Designing a minibinder for a cyanobacterial SRPBCC family protein

How can a small helical protein cover a greasy surface that also carries polar and charged groups? This site on an SRPBCC family protein from Cyanophyceae mixes aromatic rings, prolines and branched side chains with amides and charges. Burying hydrocarbon is generally favorable, but polar groups that lose their water need new partners.

Target sequence: MIFEQGIEINASATVVERCFTDLELMQLWLNPVLRCEPIGQWSTAIGGRSRFTIQIPLLKPSLKSVVVERSPGLVVWQFKGFFQGQDRWECRPLKEGTYLLNRFEFTVPNPIVQWGFQTFAARWTSADMQAQLRRLKQVAEREYINSGLHN

Starting binder, 68 residues: MEKEFKKLYKKLKKAAIKAKKKGNEEDYGVLLFVLYFARMVIRAEEFNDEKNIKEIIKEGKKVLKKID

Here is the predicted structure of the unmutated complex.
Amino acid sequence: MIFEQGIEINASATVVERCFTDLELMQLWLNPVLRCEPIGQWSTAIGGRSRFTIQIPLLKPSLKSVVVERSPGLVVWQFKGFFQGQDRWECRPLKEGTYLLNRFEFTVPNPIVQWGFQTFAARWTSADMQAQLRRLKQVAEREYINSGLHN
Amino acid sequence: MEKEFKKLYKKLKKAAIKAKKKGNEEDYGVLLFVLYFARMVIRAEEFNDEKNIKEIIKEGKKVLKKID
Repeated sequence: MIFEQGIEINASATVVERCFTDLELMQLWLNPVLRCEPIGQWSTAIGGRSRFTIQIPLLKPSLKSVVVERSPGLVVWQFKGFFQGQDRWECRPLKEGTYLLNRFEFTVPNPIVQWGFQTFAARWTSADMQAQLRRLKQVAEREYINSGLHN
Repeated sequence: MEKEFKKLYKKLKKAAIKAKKKGNEEDYGVLLFVLYFARMVIRAEEFNDEKNIKEIIKEGKKVLKKID
């Protein structure tokens, strides 16, 4: 399944990029069910590794993630485990502010297709992505104001 | 509805543990998918409403029936 969502953010592209490249800032807007931890040193350079854990008590399933593409305003993670796919984060500078694009692609478990859960899966995945983008917007705009870069 | 949601959530967790132990990767995958969003309802205030709770209960029950 492939999802693409965007949001306009009243902050510079540099500040917006920091929100998805700085681990402490990421913890502020990631889905509250998720926890991201570095594998080794935290890095968003190509080859940077991390672990995402779903905070379900007793189960705590996890995914491994690796940066496969990096350029100014762009990070692409590939993830593997019980889900597999790619998570693409891209800034596009605007005249005033930044347009942030998130493209999320993952392999769907066969029972979701065979048992007719595709509409449920699509609705909830889209809603989750939109909620994350709204939280990131809040973090970025707060960081931008507090930094004095909004001038 | 909170009581029914909690019972369903516990059943889904138990089913996921069982599927993992049996090596049933397809059942495990779909159970984790539903559990992820059920956990979202618990952890995220913007998702904790009656409409979402009803949908998770409905879809979770369907998954449990299919696994049986």

Every structure and every change in binding here comes from computation, not measurement. Each candidate is made from the running best and compared with it, and its mutations carry forward only if predicted binding is stronger.

Candidate 1. What does E59F do in the binder's third helix? Prediction: Binding is weaker. Binder Glu59 lies against target Phe117 and Phe120, whereas the new ring leaves Phe117, keeps Phe120 and reaches Ile112, Trp115 and Gly116. The binder's second helix also loses touch with target Pro111. That disturbance, or the loss of the charge, may outweigh the added hydrophobic contact.

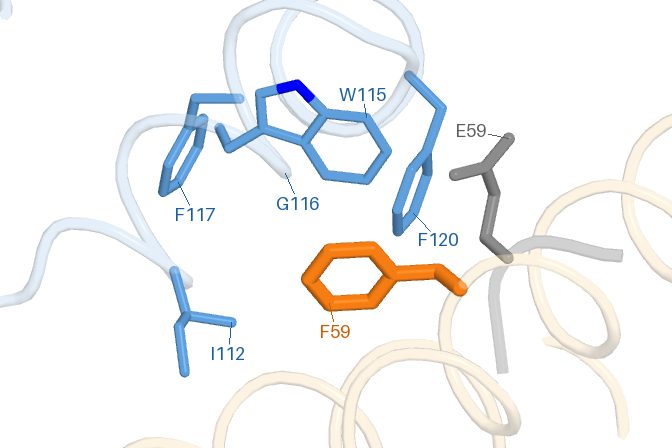
E59F, with the old side chain in gray, the new one in orange, and target residues including Trp115, Phe117 and Phe120 in blue. Each close-up shows one of several predicted models, with close polar atoms joined by dashes; only those that persist from model to model count as bonds in the text.

Candidate 2. How does Y36F, in the second helix, fare? Prediction: It weakens binding. The ring still rests against target Val33, Leu34 and Ile54, but without the hydroxyl it cannot hydrogen-bond to target Asn31 and Asp128. Losing those bonds is a plausible cost, though binder Glu26 also loses its hydrogen bond to target Asn110.

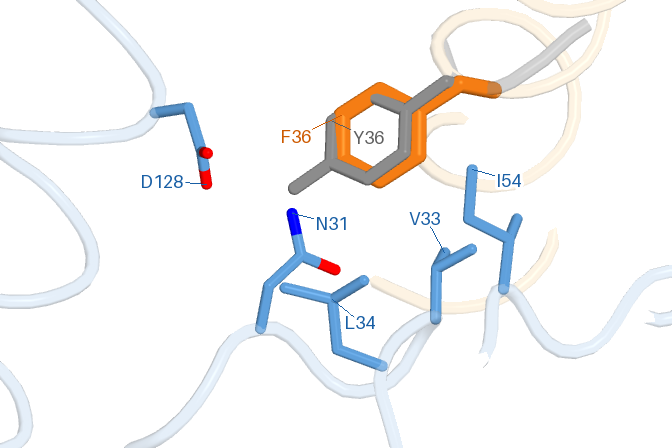
Y36F beside target Asn31, Val33, Leu34, Ile54 and Asp128.

Candidate 3. What if F47Y, in a binder loop, is combined with I56M in the third helix? Prediction: The pair binds more weakly. Binder Phe47 touches target Trp124, Ala127 and Ala131; tyrosine gives up the alanines and hydrogen-bonds to target Asp128. Binder Met56 keeps the isoleucine's partners, target Phe120 and Trp124. The new polar bonds may not repay the lost packing, but either mutation could be responsible.

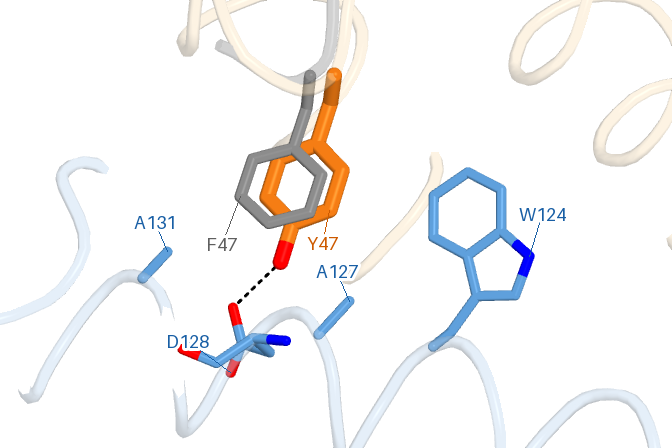
F47Y with target Trp124, Ala127, Asp128 and Ala131.

Candidate 4. What comes of F33L in the second helix? Prediction: Binding is stronger, and this becomes the running best. Binder Phe33 meets target Phe106, Ile112, Phe120 and Ala121, while leucine settles against target Phe83 and Phe117. Nearby, binder Glu26 gains contact with target Pro109 and now bonds to Asn110 through backbone. A smaller, still hydrophobic side chain may let the helix sit more comfortably among the target's rings.

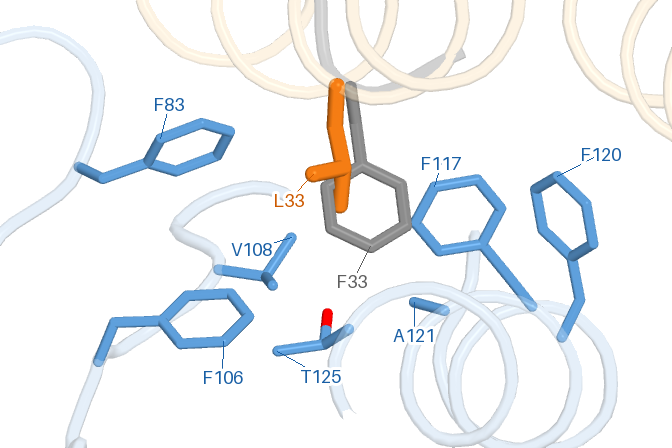
F33L among target Phe83, Phe106, Phe117 and Phe120.

Candidate 5. With F33L in place, what does Y36F do? Prediction: Binding is about the same. The hydrogen bonds to target Asn31 and Asp128 disappear again, and the ring keeps its hydrophobic partners. This time binder Glu46 gains a salt bridge to target Arg135, which may compensate. The hydroxyl's value seems to depend on the surrounding design.

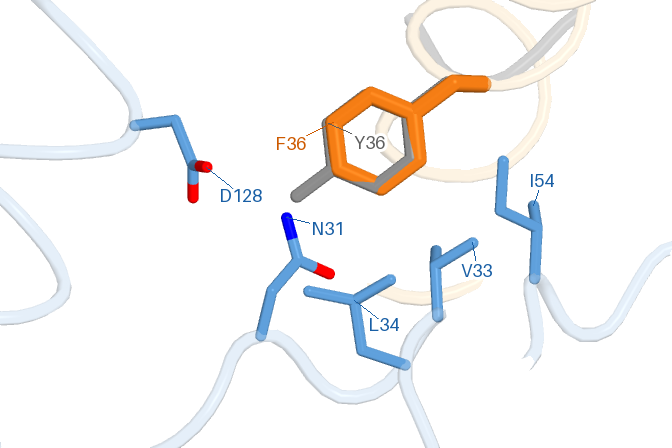
Y36F near target Asn31, Val33, Ile54 and Asp128.

Candidate 6. How does E59F behave in the design carrying F33L? Prediction: Binding is much weaker. The ring keeps the glutamate's contact with target Phe120 and adds Gly116, but binder Glu26 and Asp27 lose their hydrogen bonds to target Asn110. Accommodating the ring may unsettle the neighboring helix.

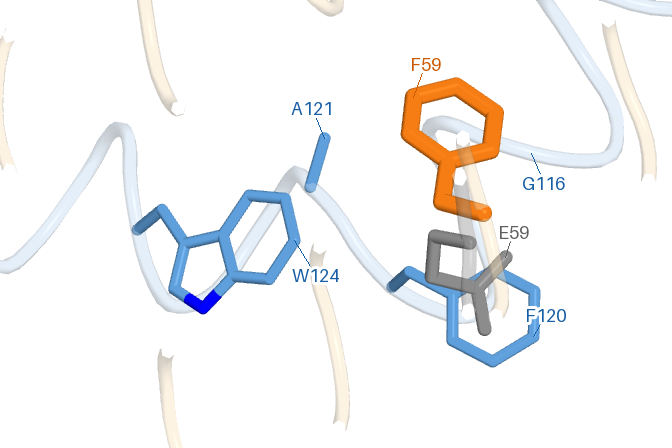
E59F with target Gly116, Phe120, Ala121 and Trp124.

Candidate 7. What follows from L35M in the second helix together with F47L in the loop? Prediction: Much weaker binding results. Binder Met35 touches target Ile56, just as leucine does. Binder Leu47, however, keeps only target Ala127, letting go of Trp124 and Ala131. The missing ring is the likelier cause, although neither mutation is tested alone.

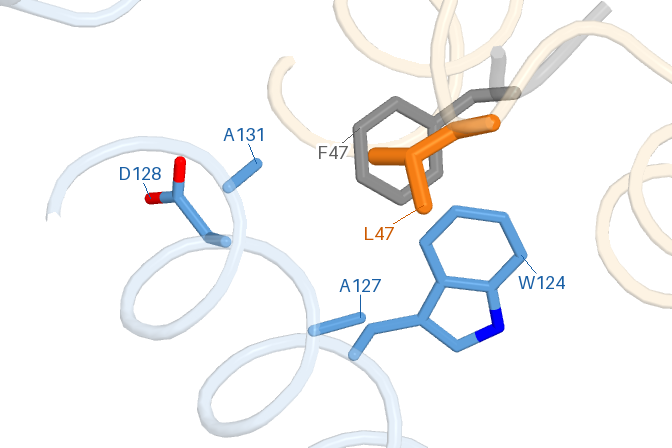
F47L beside target Trp124, Ala127 and Ala131.

Candidate 8. And if F47L is paired with M40N in the second helix? Prediction: This combination also binds much more weakly. Binder Met40 lies along target Trp124 and Asp128; asparagine trades that packing for hydrogen bonds to target Asn31 and Asp128. Binder Leu47 holds target Trp124 but loses both alanines. Thinner hydrophobic cover over this target helix could explain the result, with each mutation's share unknown.

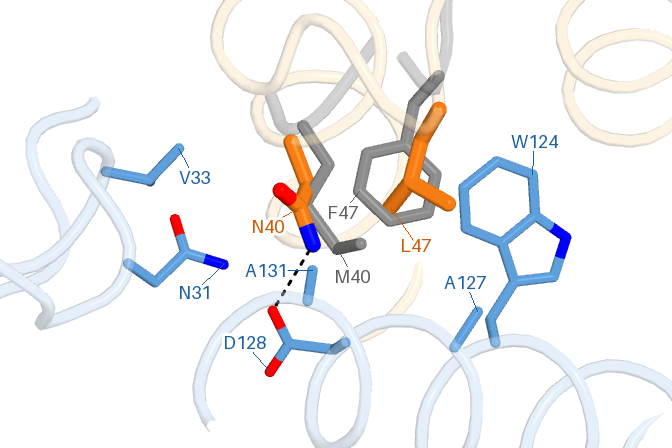
M40N and F47L with target Asn31, Trp124, Ala127, Asp128 and Ala131.

Candidate 9. What do Y28L in the second helix and A44N in the following loop do? Prediction: Together they strengthen binding, and both join F33L in the running best. Binder Tyr28 touches target Phe82, whereas leucine finds no lasting partner. Binder Ala44 has none either, and asparagine only grazes target Asn31 and Pro32. These contacts do not explain the gain, and neither mutation can be credited alone.

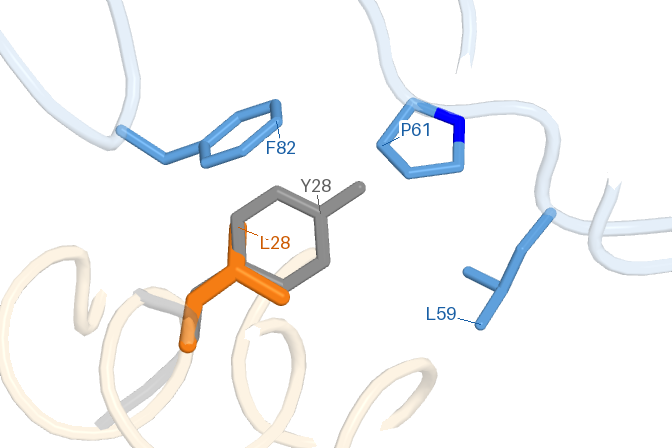
Y28L near target Leu59, Pro61 and Phe82.

Candidate 10. How does the design respond to E46D in that loop? Prediction: Binding weakens. In the running best, binder Glu46 forms a salt bridge with target Arg134, while aspartate makes no sustained target contact. The charge is the same, so a side chain shorter by one carbon probably just cannot reach.

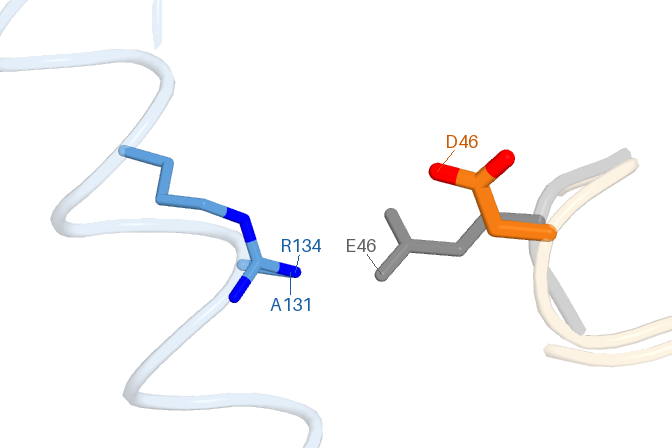
E46D with target Ala131 and Arg134.

Candidate 11. What does E59F do now that Y28L and A44N are present? Prediction: Once more, binding is weaker. The ring adds target Gly116 and Phe117 to the glutamate's contact with Phe120, so the contacts alone offer no explanation. Perhaps glutamate suits a partly exposed position, touching the target's ring while its charged tip stays in water.

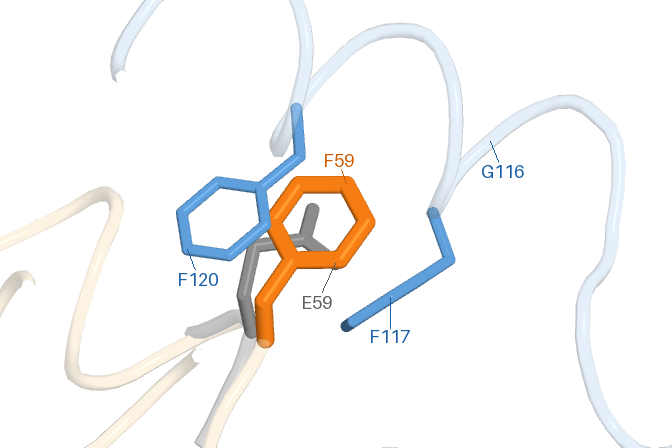
E59F beside target Gly116, Phe117 and Phe120.

Candidate 12. What happens with the adjacent second-helix mutations Y36F and F37G? Prediction: Binding becomes much weaker. Binder residue 36 loses its hydrogen bonds to target Asn31 and Asp128, along with contact with Leu34. Binder Phe37 nestles against target Phe120, Ala121 and Trp124, whereas glycine merely brushes Trp124. Polar bonding and hydrophobic bulk vanish together, and this candidate cannot separate their effects.

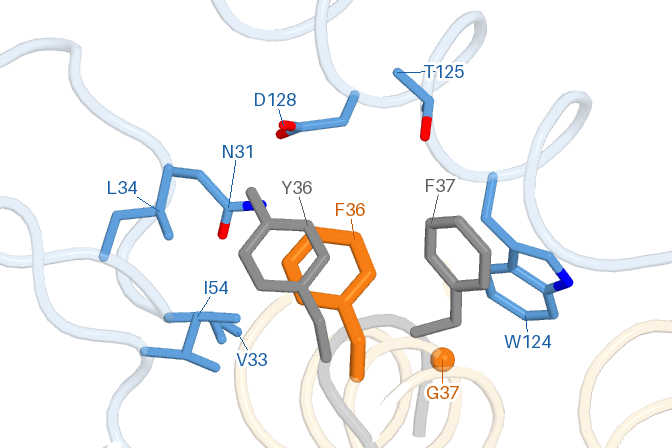
Y36F and F37G with target Asn31, Leu34, Trp124 and Asp128.

Candidate 13. What about V30L in the second helix alongside E59F? Prediction: The result is far weaker binding. Binder residue 30 moves from target Asn110 and Phe117 to Ile112, and binder Phe59 adds target Gly116 while keeping Phe120. Binder Asp27 loses its bond to target Asn110, and binder Leu33 parts from target Phe83. The larger side chains may shift the binder, though the effect of V30L alone is unknown.

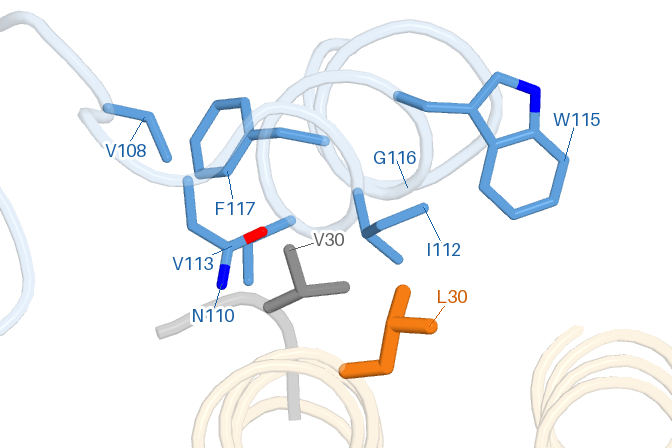
V30L among target Asn110, Ile112 and Phe117.

Candidate 14. What is the effect of E26A, early in the second helix? Prediction: Binding is essentially unchanged. Binder Glu26 runs along target Pro109, Asn110 and Pro111. Alanine leaves the prolines but stays against Asn110, with a backbone hydrogen bond. This suggests that the long acidic side chain is dispensable here.

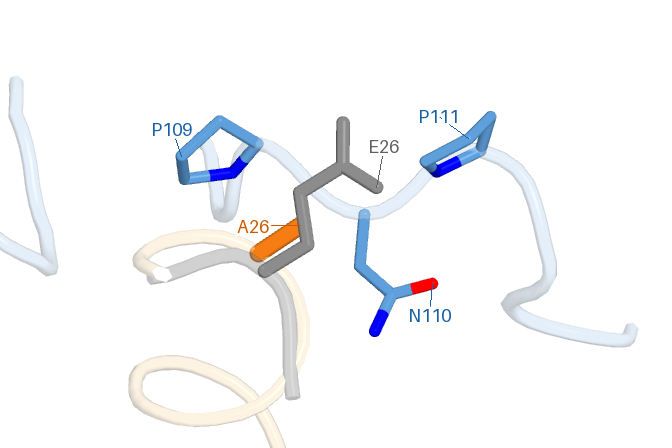
E26A beside target Pro109, Asn110 and Pro111.

Candidate 15. What does F37G do by itself? Prediction: It makes binding much weaker. Contact with target Phe120 and Ala121 disappears, and little remains with Trp124. Glycine probably leaves a hollow and may also loosen the binder's helix. This mutation alone could account for the large loss in candidate 12.

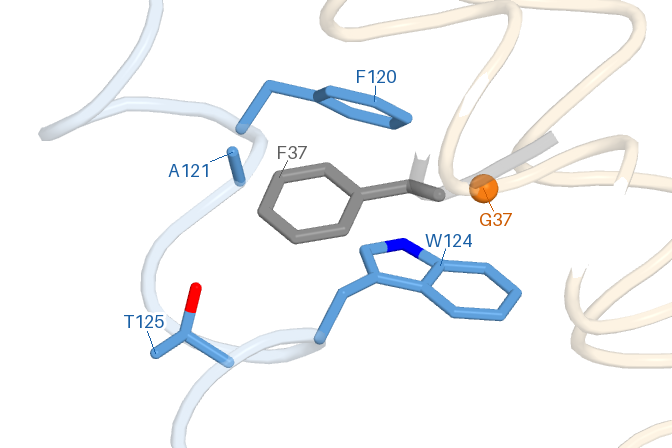
F37G with target Phe120, Ala121, Trp124 and Thr125.

Candidate 16. How does G29I in the second helix turn out? Prediction: Binding stays about level, so the mutation is not kept. Binder Gly29 scarcely reaches target Phe82 and Phe83, while isoleucine presses against target Phe82, Pro109 and Pro111. Meanwhile, binder Lys13 and Asp27 lose their hydrogen bonds to the target's Pro57 backbone and Asn110, respectively. The gains and losses may cancel.

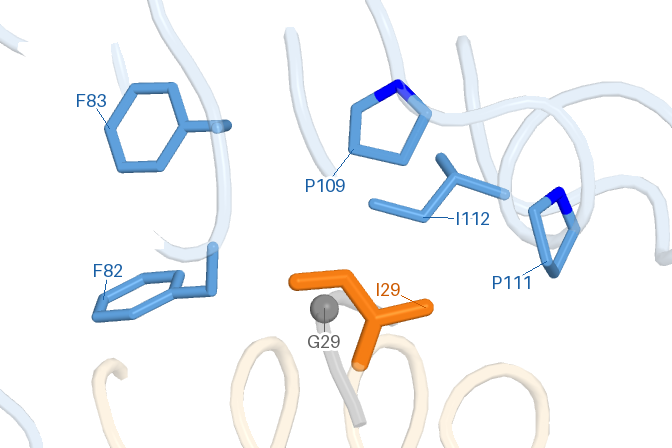
G29I near target Phe82, Phe83, Pro109 and Pro111.

The best design overall is candidate 9, carrying Y28L, F33L and A44N. Its predicted binding is stronger than the starting binder's, and its interface is modelled with confidence.

Final binder: MEKEFKKLYKKLKKAAIKAKKKGNEEDLGVLLLVLYFARMVIRNEEFNDEKNIKEIIKEGKKVLKKID

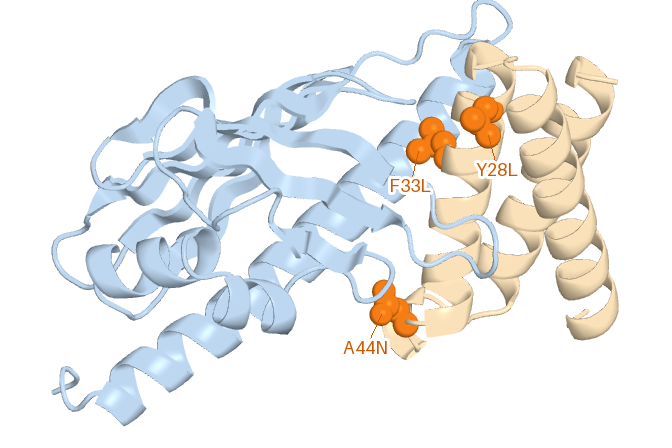
The final complex, with the target in pale blue, the binder in pale orange and the side chains changed by Y28L, F33L and A44N as orange spheres.

What does this target want from a binder? The predictions favor a hydrophobic face against the target helix bearing Phe117, Phe120 and Trp124. Binder Phe37 has the clearest support, while the case for Phe47 and Met40 rests on paired mutations. At binder position 33, leucine is favored over phenylalanine. Binder Leu28 and Asn44 are favored as a pair, for reasons the contacts leave open.

Around that face, the predictions favor polar side chains that reach their partners. Binder Glu46 spans the gap to target Arg134, and binder Tyr36, bonded to target Asn31 and Asp128, is the safer choice even though phenylalanine matches it in one setting. Binder position 26 tolerates alanine, and 29 tolerates isoleucine. The predictions argue against glycine at 37, aspartate at 46 and phenylalanine in place of Glu59: touching more of the target does not by itself bring stronger predicted binding.